User: How can a nanobody grip a site where acidic and polar loop residues lie beside helices bearing small and aromatic side chains? The target is a TerB family tellurite resistance protein from Pectobacteriaceae, possibly one domain of it.

Target sequence: MSDANLKYAALVGLLSSLDDNVVTDEEYELIKNRNINNDVEQEDIIELIVIPWFKEYSFDAKGKVMQSLELAINNSNLDDVFNQVDFVFNCEVLDKKNFLVRIKSALDKYI

Starting nanobody: EVQLVESGGGLVQPGGSLRLSCAASGFTFSDYAMSWVRQAPGKGLEWIGRIRSSGDTKYNPSLKSLVTISRDNSKNTLYLQMNSLRAEDTATYYCARYVVPDPILTIIWGQGTTVTVSS

Co-folded model of the target and the binder:
């Protein structure tokens, strides 16, 4: 693991809530018909899956996630982060930076 | 307390077949996708595949023709059927449940069951 990957470890953990091996059958049923590359449906996926997990994180873990997000949003190449997660979606996330910005905006409400 | 106990390993000849079992306890088995992974001597972990409670499966493309994952939710049991075994399939096989606590991706697995493919 490179130093860059260590910086993003908490973000990879957060995004792993959407990993095909991690998502429960109940969670999958909530999002299976949503397109991750549709703006409204992307927001729905964040609210239905990502937010509930984040709310259960410890204070320190929430801080690490937010720091990791800030670093990633300012990075010009996000493939190293996203390729670490086998996302449950049938397609790639096209606008990775915008996805992270939306996640950060949603998480800001719970810190 | 979550427990996963693999069984069914042993010595098998090349070309042979084995069915491995994994007994699960300490959690609601039917809520979770379950996975098989393996580790050959001196090698890293290799993901084999996962199965959802619905029976929907996904496999490592390099192993897809050799394995079938199934589950019996009424018995809290996960299965791995392996066919046409080769020496390179010699490994310790683990059933696994992936979790992301606080947010560190963590694999919960058992002690494993060893499959040796040899003449």
């Amino acid at each position: 693991m490179s130093d860059a990957n260590l910086k993003y470890a908490a973000l990879v953990g957060l995004l792993s809530s959407l990993d095909d091996n991690v998502v429960t059958d109940e969670e999958y049923e909530l999002i299976k018909n949503r397109n991750i590359n549709n703006d409204v449906e992307q927001e729905d996926i964040i609210e239905l899956i990502v937010i509930p997990w984040f709310k259960e994180y410890s204070f320190d873990a929430k801080g690490k996630v937010m720091q990791s997000l800030e670093l990633a949003i300012n990075n010009s190449n996000l493939d190293d982060v996203f390729n670490q997660v086998d996302f449950v979606f049938n397609c790639e996330v096209l606008d990775k930076k915008n996805f992270l910005v939306r996640i950060k905006s949603a998480l800001d409400k719970y810190i | 307390e979550v427990q996963l106990v693999e069984s069914g390993g042993g010595l098998v000849q090349p070309g042979g077949s084995l069915r491995l079992s994994c007994a699960a306890s300490g959690f609601t088995f039917s809520d979770y996708a379950m996975s098989w992974v393996r580790q050959a001597p001196g090698k890293g972990l290799e993901w084999i595949g996962r199965i959802r409670s619905s029976g929907d499966t996904k496999y490592n493309p390099s192993l897809k023709s050799l394995v079938t994952i199934s589950r019996d939710n009424s018995k809290n049991t996960l299965y791995l059927q392996m066919n046409s075994l080769r020496a390179e399939d010699t490994a310790t096989y683990y059933c696994a449940r992936y979790v992301v606590p606080d947010p560190i991706l963590t694999i919960i697995w058992g002690q494993g069951t060893t499959v040796t493919v040899s003449s």

Expert: It has to match both charge and shape. Every structure and outcome here is a computed prediction, untested by experiment. Numbering runs sequentially along each chain, without an antibody scheme.

At the start, binder Arg50, Arg52 and Lys58 in CDR2 form salt bridges with target Asp20, while binder Ser35 and Trp47 hydrogen-bond to target Asn21. In CDR3, Val100 and Pro103 rest against the target's helices, and Asp102 hydrogen-bonds to target Ser58.

User: What does Ser53→Gly do in the binder's CDR2?

Expert: Ser53 hydrogen-bonds through its backbone to target Asp25. The mutant ranks better and becomes the running best. Glycine keeps that bond, binder Val100 gains contact with target Trp53, and binder Ile104 with target Ala9. Binder Arg52 loses its bonds to target Asp25 and the Val23 backbone. Glycine's flexibility may let the loop settle more comfortably.

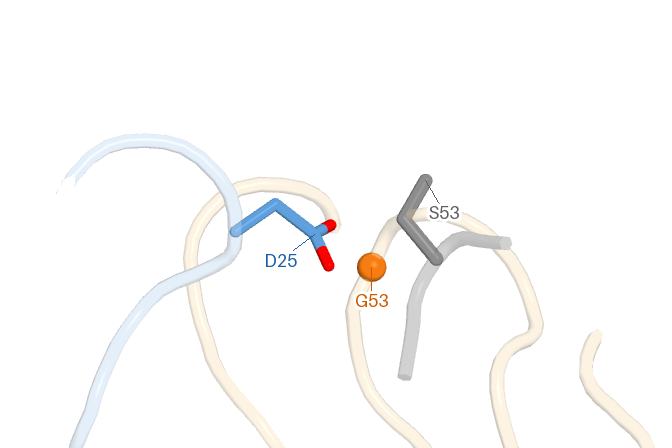
Ser53→Gly beside target Asp25, with the old side chain in gray, the new in orange and target residues in blue. Throughout, dashed lines are the polar contacts of just the one model drawn; only those that persist from model to model count as bonds in the text.

User: With Gly53 in place, what about Arg52→Asn?

Expert: Arg52 pairs with target Asp20 and lies against Asp25 and Tyr28. The mutant is far less likely to bind, by the model, which finds no reliable placement for it. Asparagine is probably too short to span these residues, and it has no charge to offer.

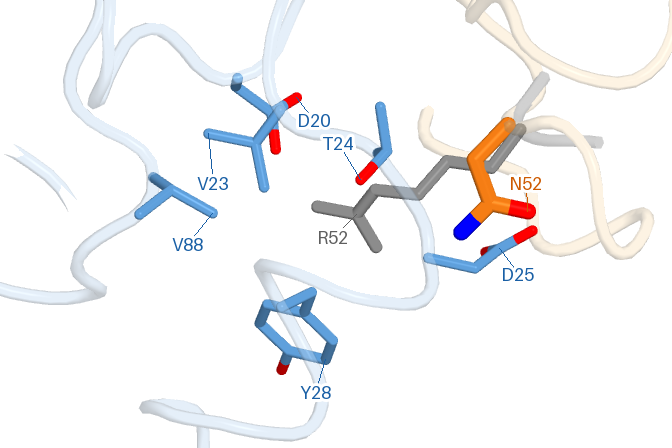
Arg52→Asn laid onto the earlier pose, near target Asp20, Asp25 and Tyr28.

User: And Arg52→Trp?

Expert: This replaces the same link to target Asp20, Asp25 and Tyr28. It ranks far worse, with no dependable binding geometry. A large aromatic ring apparently cannot stand in for a flexible, positive side chain.

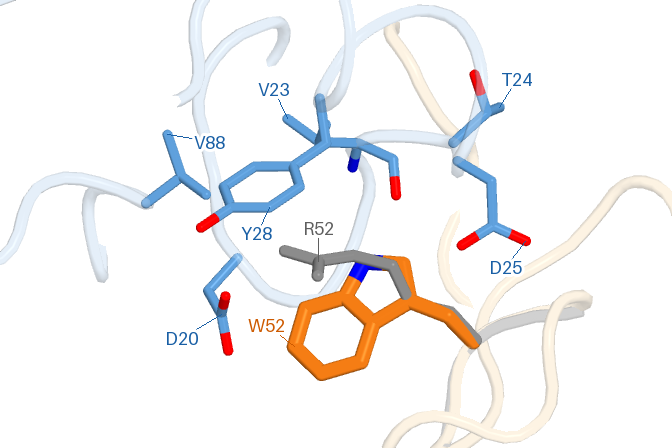
Arg52→Trp superimposed on the earlier pose, with target Asp20, Asp25 and Tyr28.

User: How does Pro103→Ala fare in CDR3?

Expert: Pro103 sits against target Ala10, Gly13 and Tyr57. Alanine comes out ahead in the prediction and is carried forward. It still meets Gly13 and Tyr57, and binder Arg52 regains its bond to the target's Val23 backbone. Binder Val100 trades target Gly13 for Ser17, while binder Ile104 and Leu105 lose contacts. A smaller, less constrained residue may seat the loop better against the helices.

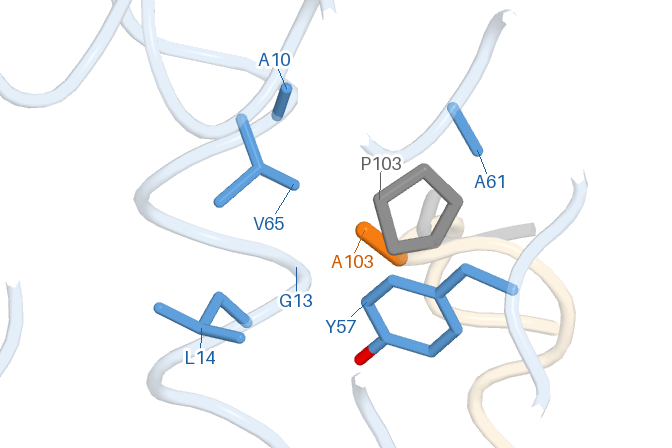
Pro103→Ala among target Ala10, Gly13 and Tyr57.

User: What happens with Arg50→Lys in CDR2?

Expert: Arg50 forms a salt bridge with target Asp20. The edit is predicted to be deleterious and is dropped. Lysine keeps the bridge and lies against Asp20, but the binder's framework Trp47 loses its hydrogen bond to target Asn21. Charge alone seems insufficient, and arginine's shape may help organize the neighboring bonds.

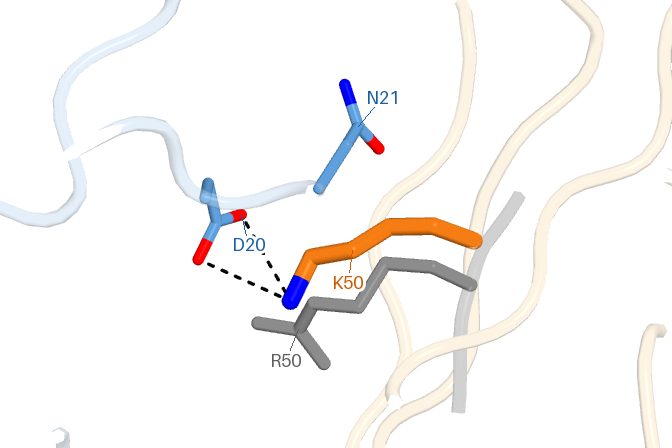
Arg50→Lys next to target Asp20 and Asn21.

User: What about Tyr98→Leu in CDR3?

Expert: Tyr98 leans on target Asn21 and Val22. The mutant ranks about the same, so tyrosine stays. Leucine retains the Val22 contact, binder Ser35 and Trp47 lose their bonds to target Asn21, and binder Val100 shifts from target Ser17 to Gly13. The contacts don't explain why those losses cost so little.

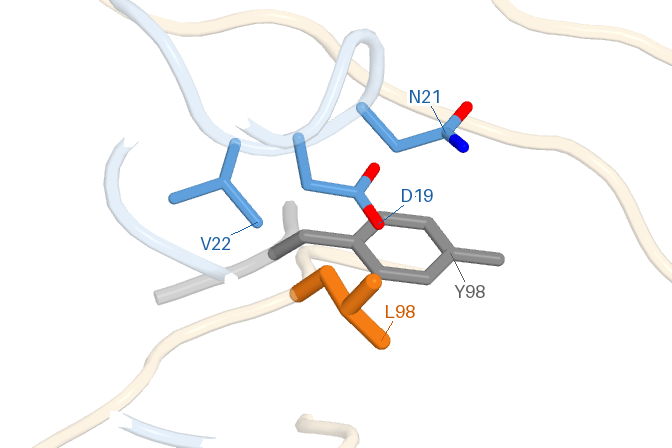
Tyr98→Leu beside target Asp19, Asn21 and Val22.

User: And Asp102→Trp, further along that loop?

Expert: Asp102 hydrogen-bonds to both the backbone and side chain of target Ser58 and touches Ala61. Tryptophan comes out far behind, and the model cannot place the binder with confidence. The bulky ring cannot accept hydrogen bonds as a carboxylate does, so the loop probably loses an anchor.

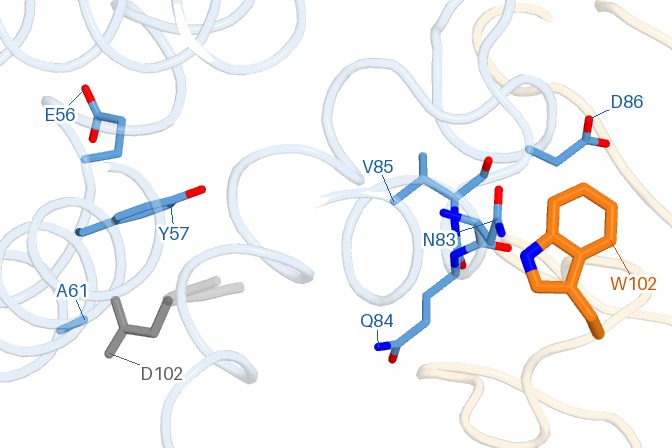
Asp102→Trp laid onto the earlier pose, near target Glu56, Tyr57, Ala61 and Asp86.

User: What does Ala33→Pro do in CDR1?

Expert: Ala33 only grazes target Asn21, Val23 and Asp25. The edit is predicted to be neutral and is not kept. Proline settles against Val23, while binder Val100 loses contact with target Ser17. The two changes may offset each other.

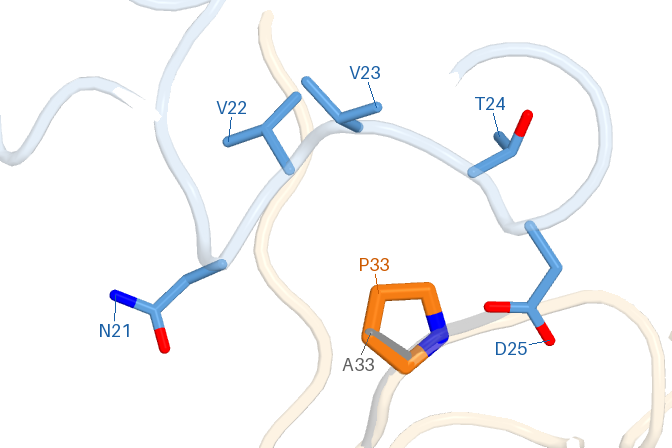
Ala33→Pro alongside target Asn21, Val23 and Asp25.

User: How about Leu105→Phe in CDR3?

Expert: Leu105 makes only glancing contact with target Ser16 and Val22. The mutant comes out about level, so leucine remains. Phenylalanine is just as peripheral, and binder Val100 gains target Gly13 while losing Ser17 and Trp53. Position 105 probably lies too near the edge for the ring to matter.

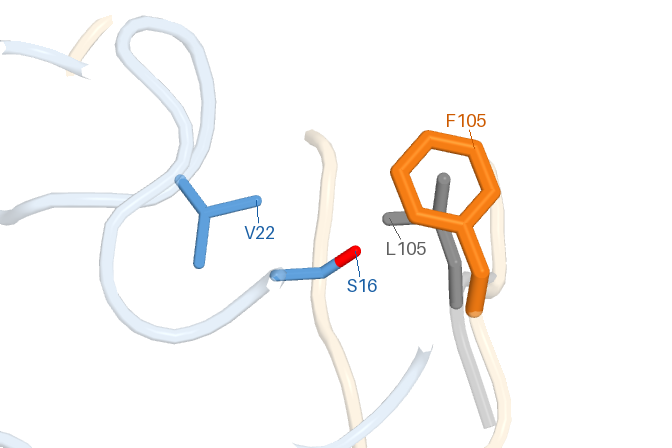
Leu105→Phe near target Ser16 and Val22.

User: What about Val99→Thr, also in CDR3?

Expert: Val99 has no consistent contact with the target. The mutant is more likely to bind, by the model, and Thr99 joins Gly53 and Ala103 in the running best. Threonine merely brushes target Val22 and Trp53, which hardly explains the gain. Swapping a methyl for a hydroxyl at similar size might favor the loop's bound shape.

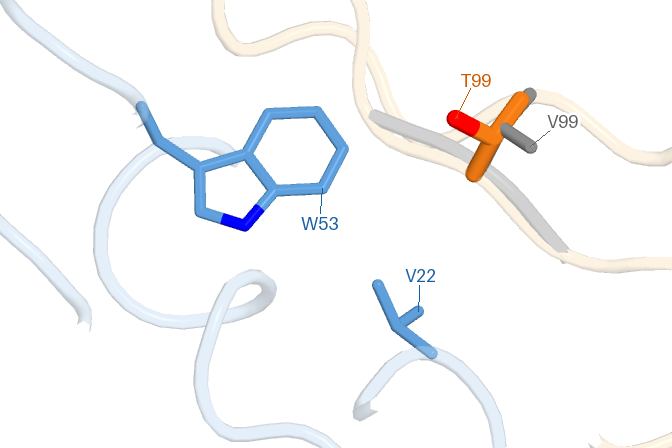
Val99→Thr with target Val22 and Trp53.

User: On that background, what does Ala103→Leu do?

Expert: Ala103 now nestles against target Ala10, Gly13 and Tyr57. Leucine ranks far worse. It keeps those contacts and adds target Leu14, Ala61 and Val65, but binder Val100 loses target Ser17 and binder Asp102 loses target Ala61. The extra bulk seems to gain its contacts by displacing its neighbors.

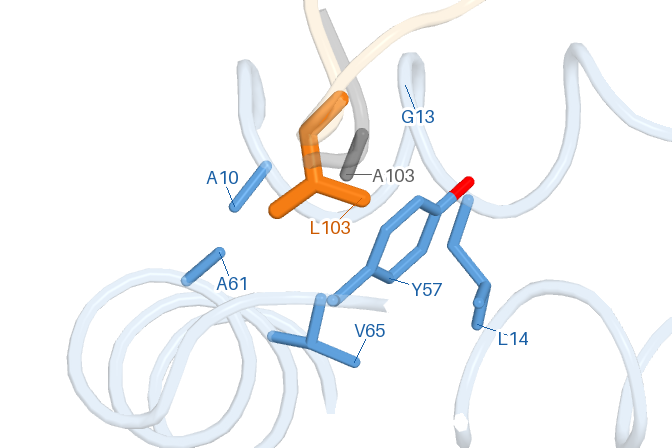
Ala103→Leu among target Ala10, Gly13, Leu14, Tyr57 and Val65.

User: And Thr99→Tyr?

Expert: Thr99 is only just within reach of target Val22 and Trp53. The mutant falls behind in the prediction. Tyrosine touches the same pair just as lightly, so the contacts offer no explanation. Its ring may be harder for the loop to accommodate.

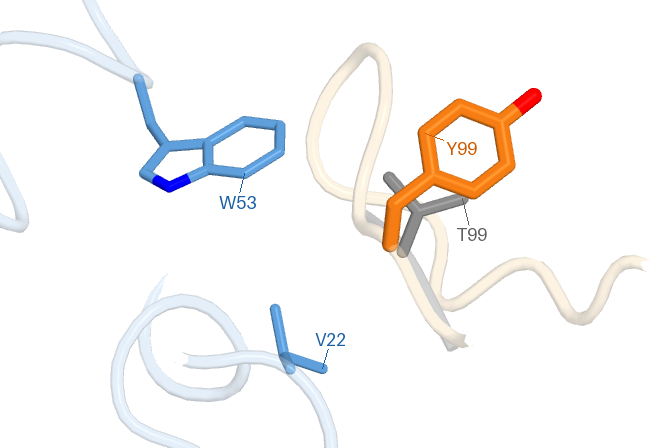
Thr99→Tyr near target Val22 and Trp53.

User: What happens with Ala103→Pro, which restores the starting residue?

Expert: Ala103 contacts target Ala10, Gly13 and Tyr57. The reversal is predicted to be strongly deleterious. Proline adds target Leu14 and Val65, but binder Asp102 loses its hydrogen bond to the side chain of target Ser58. The rigid ring may hold that neighboring aspartate at a poorer angle.

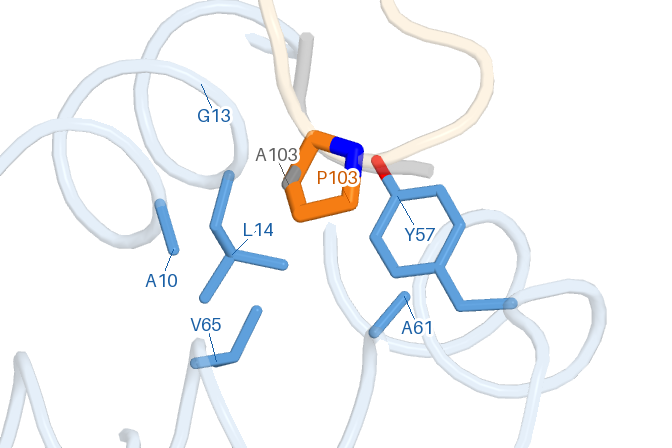
Ala103→Pro facing target Ala10, Gly13, Leu14, Tyr57 and Val65.

User: How does Asp102→Phe fare?

Expert: Asp102 holds target Ser58 by hydrogen bonds and rests on Ala61. By the model, this mutant is much less likely to bind. Phenylalanine only skims target Tyr57 and Ala61, although the backbone of binder Val100 gains a hydrogen bond to Tyr57. That apparently cannot make up for losing the polar grip on Ser58.

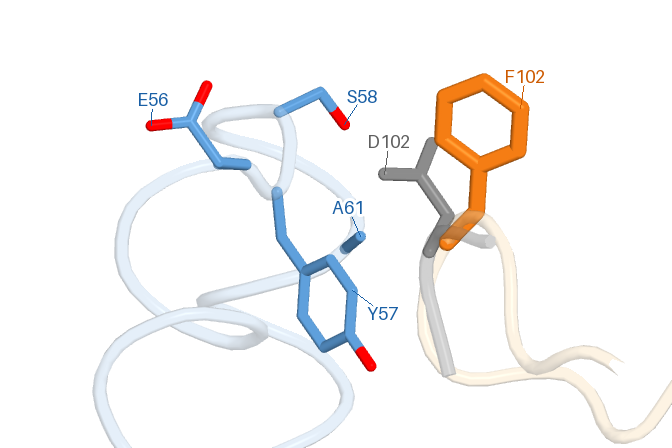
Asp102→Phe beside target Tyr57, Ser58 and Ala61.

User: What about Arg52→Ile in CDR2?

Expert: In the running best, Arg52 pairs with target Asp20, bonds to the Val23 backbone and lies against Tyr28. Isoleucine comes out far behind, with no trustworthy pose. A branched hydrocarbon can supply neither polar interaction, which is the likely cause.

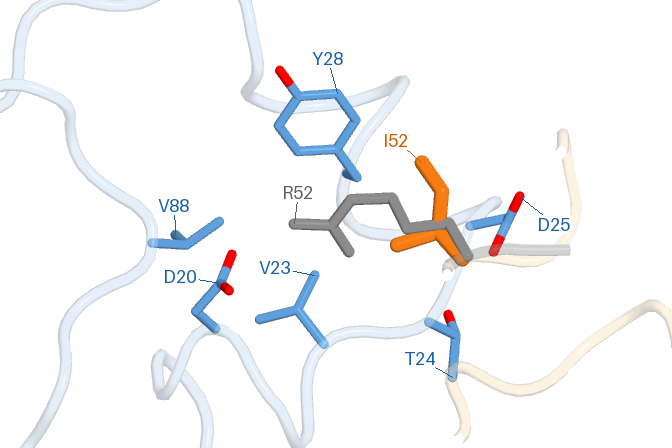
Arg52→Ile overlaid on the earlier pose, with target Asp20, Val23 and Tyr28.

User: And Ala103→Tyr in CDR3?

Expert: Alanine fits against target Ala10, Gly13 and Tyr57. The mutant ranks worse. Tyrosine keeps those partners and extends to target Ala61, Lys64 and Val65, so broader contact again brings no predicted benefit. This spot seems to prefer a small residue, though size cannot be everything, since tyrosine costs less than leucine or proline.

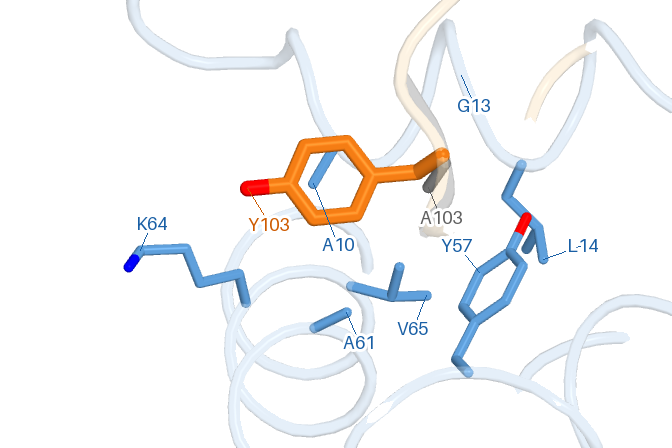
Ala103→Tyr among target Ala10, Gly13, Tyr57, Lys64 and Val65.

User: What does Asp102→Gly do?

Expert: It removes the side chain that bonds to target Ser58 and touches Ala61. The predicted effect is strongly deleterious. Glycine has only faint contact with target Tyr57 and Ala61, and binder Asp31 loses its backbone bond to target Asp25. Since glycine suffers along with the large aromatics, the missing carboxylate is a likelier common cause than crowding.

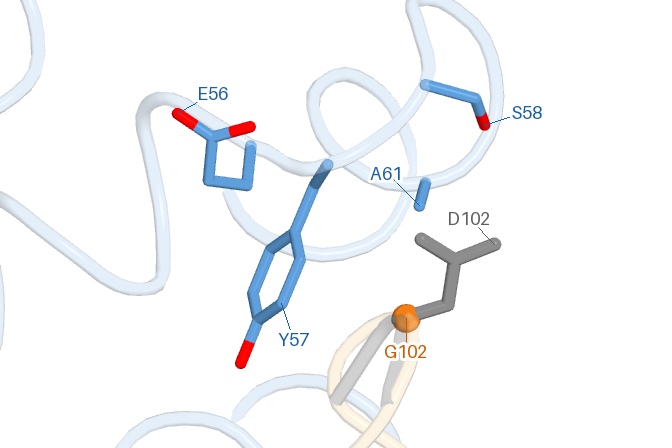
Asp102→Gly near target Tyr57, Ser58 and Ala61.

User: How does Tyr98→Leu behave with Thr99 beside it?

Expert: Tyr98 still rests on target Asn21 and Val22. The edit is again predicted to be neutral, and tyrosine stays. Leucine now contacts Asn21, binder Ser35 loses its bond to that residue, and binder Arg52 loses its bond to the target's Val23 backbone. The aromatic ring appears dispensable in both backgrounds.

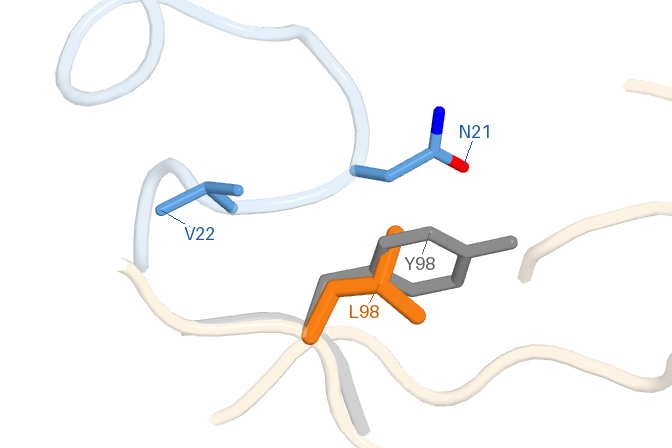
Tyr98→Leu against target Asn21 and Val22.

User: And Arg52→Val?

Expert: Arg52 links target Asp20, the Val23 backbone and Tyr28. Valine ranks far worse and leaves the model without a convincing complex. Like asparagine, tryptophan and isoleucine, it lacks arginine's combination of reach and positive charge, which this acidic patch probably requires.

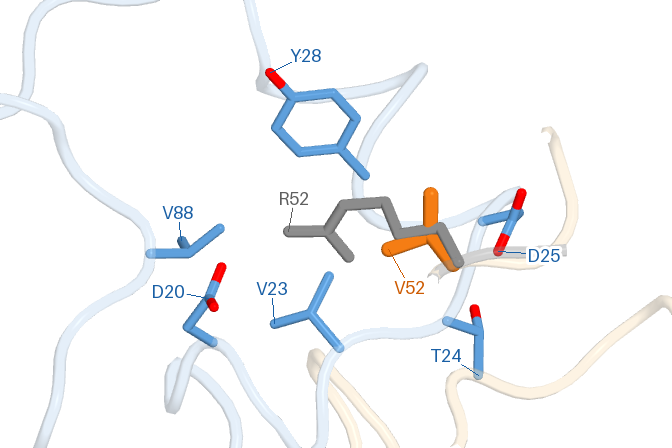
Arg52→Val laid onto the earlier pose, near target Asp20, Val23 and Tyr28.

User: Which design is best overall?

Expert: The Ser53→Gly/Val99→Thr/Pro103→Ala mutant, which ranks far better than the start and has a confidently predicted interface.

Final nanobody: EVQLVESGGGLVQPGGSLRLSCAASGFTFSDYAMSWVRQAPGKGLEWIGRIRGSGDTKYNPSLKSLVTISRDNSKNTLYLQMNSLRAEDTATYYCARYTVPDAILTIIWGQGTTVTVSS

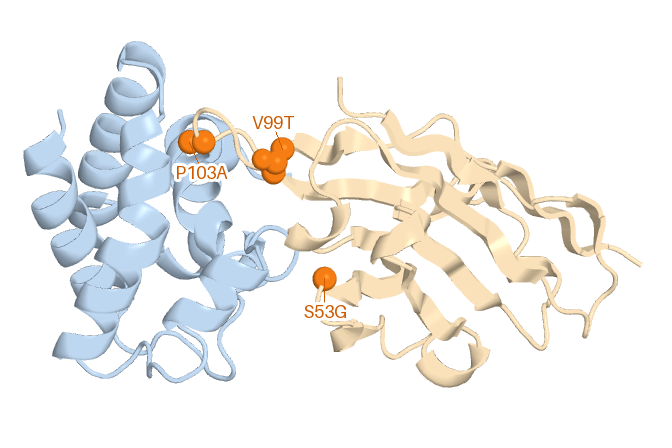
The whole final complex, with the target in pale blue, the binder in pale orange and side chains that differ from the start as orange spheres.

User: What does this target want from a binder?

Expert: The predictions favor two polar anchors. One is the positive CDR2 cluster of Arg50, Arg52 and Lys58 around target Asp20. Every replacement tried for binder Arg52 is heavily penalized, and even lysine falls short at position 50. The other is binder Asp102, whose carboxylate accepts hydrogen bonds from target Ser58.

Beside those anchors, the model prefers small binder residues: glycine at 53, where the backbone bonds to target Asp25, and alanine at 103, against target Ala10, Gly13 and Tyr57. It also favors threonine at 99, for unclear reasons. Binder Val100 covers target Ser16, Ser17, Val22 and Trp53, though no edit tests it, and binder positions 33, 98 and 105 tolerate the substitutions tried without gaining from them.

The predictions argue against removing either anchor's charge, putting tyrosine at 99, or placing a bulky or rigid residue at 103, even when it touches more of the target.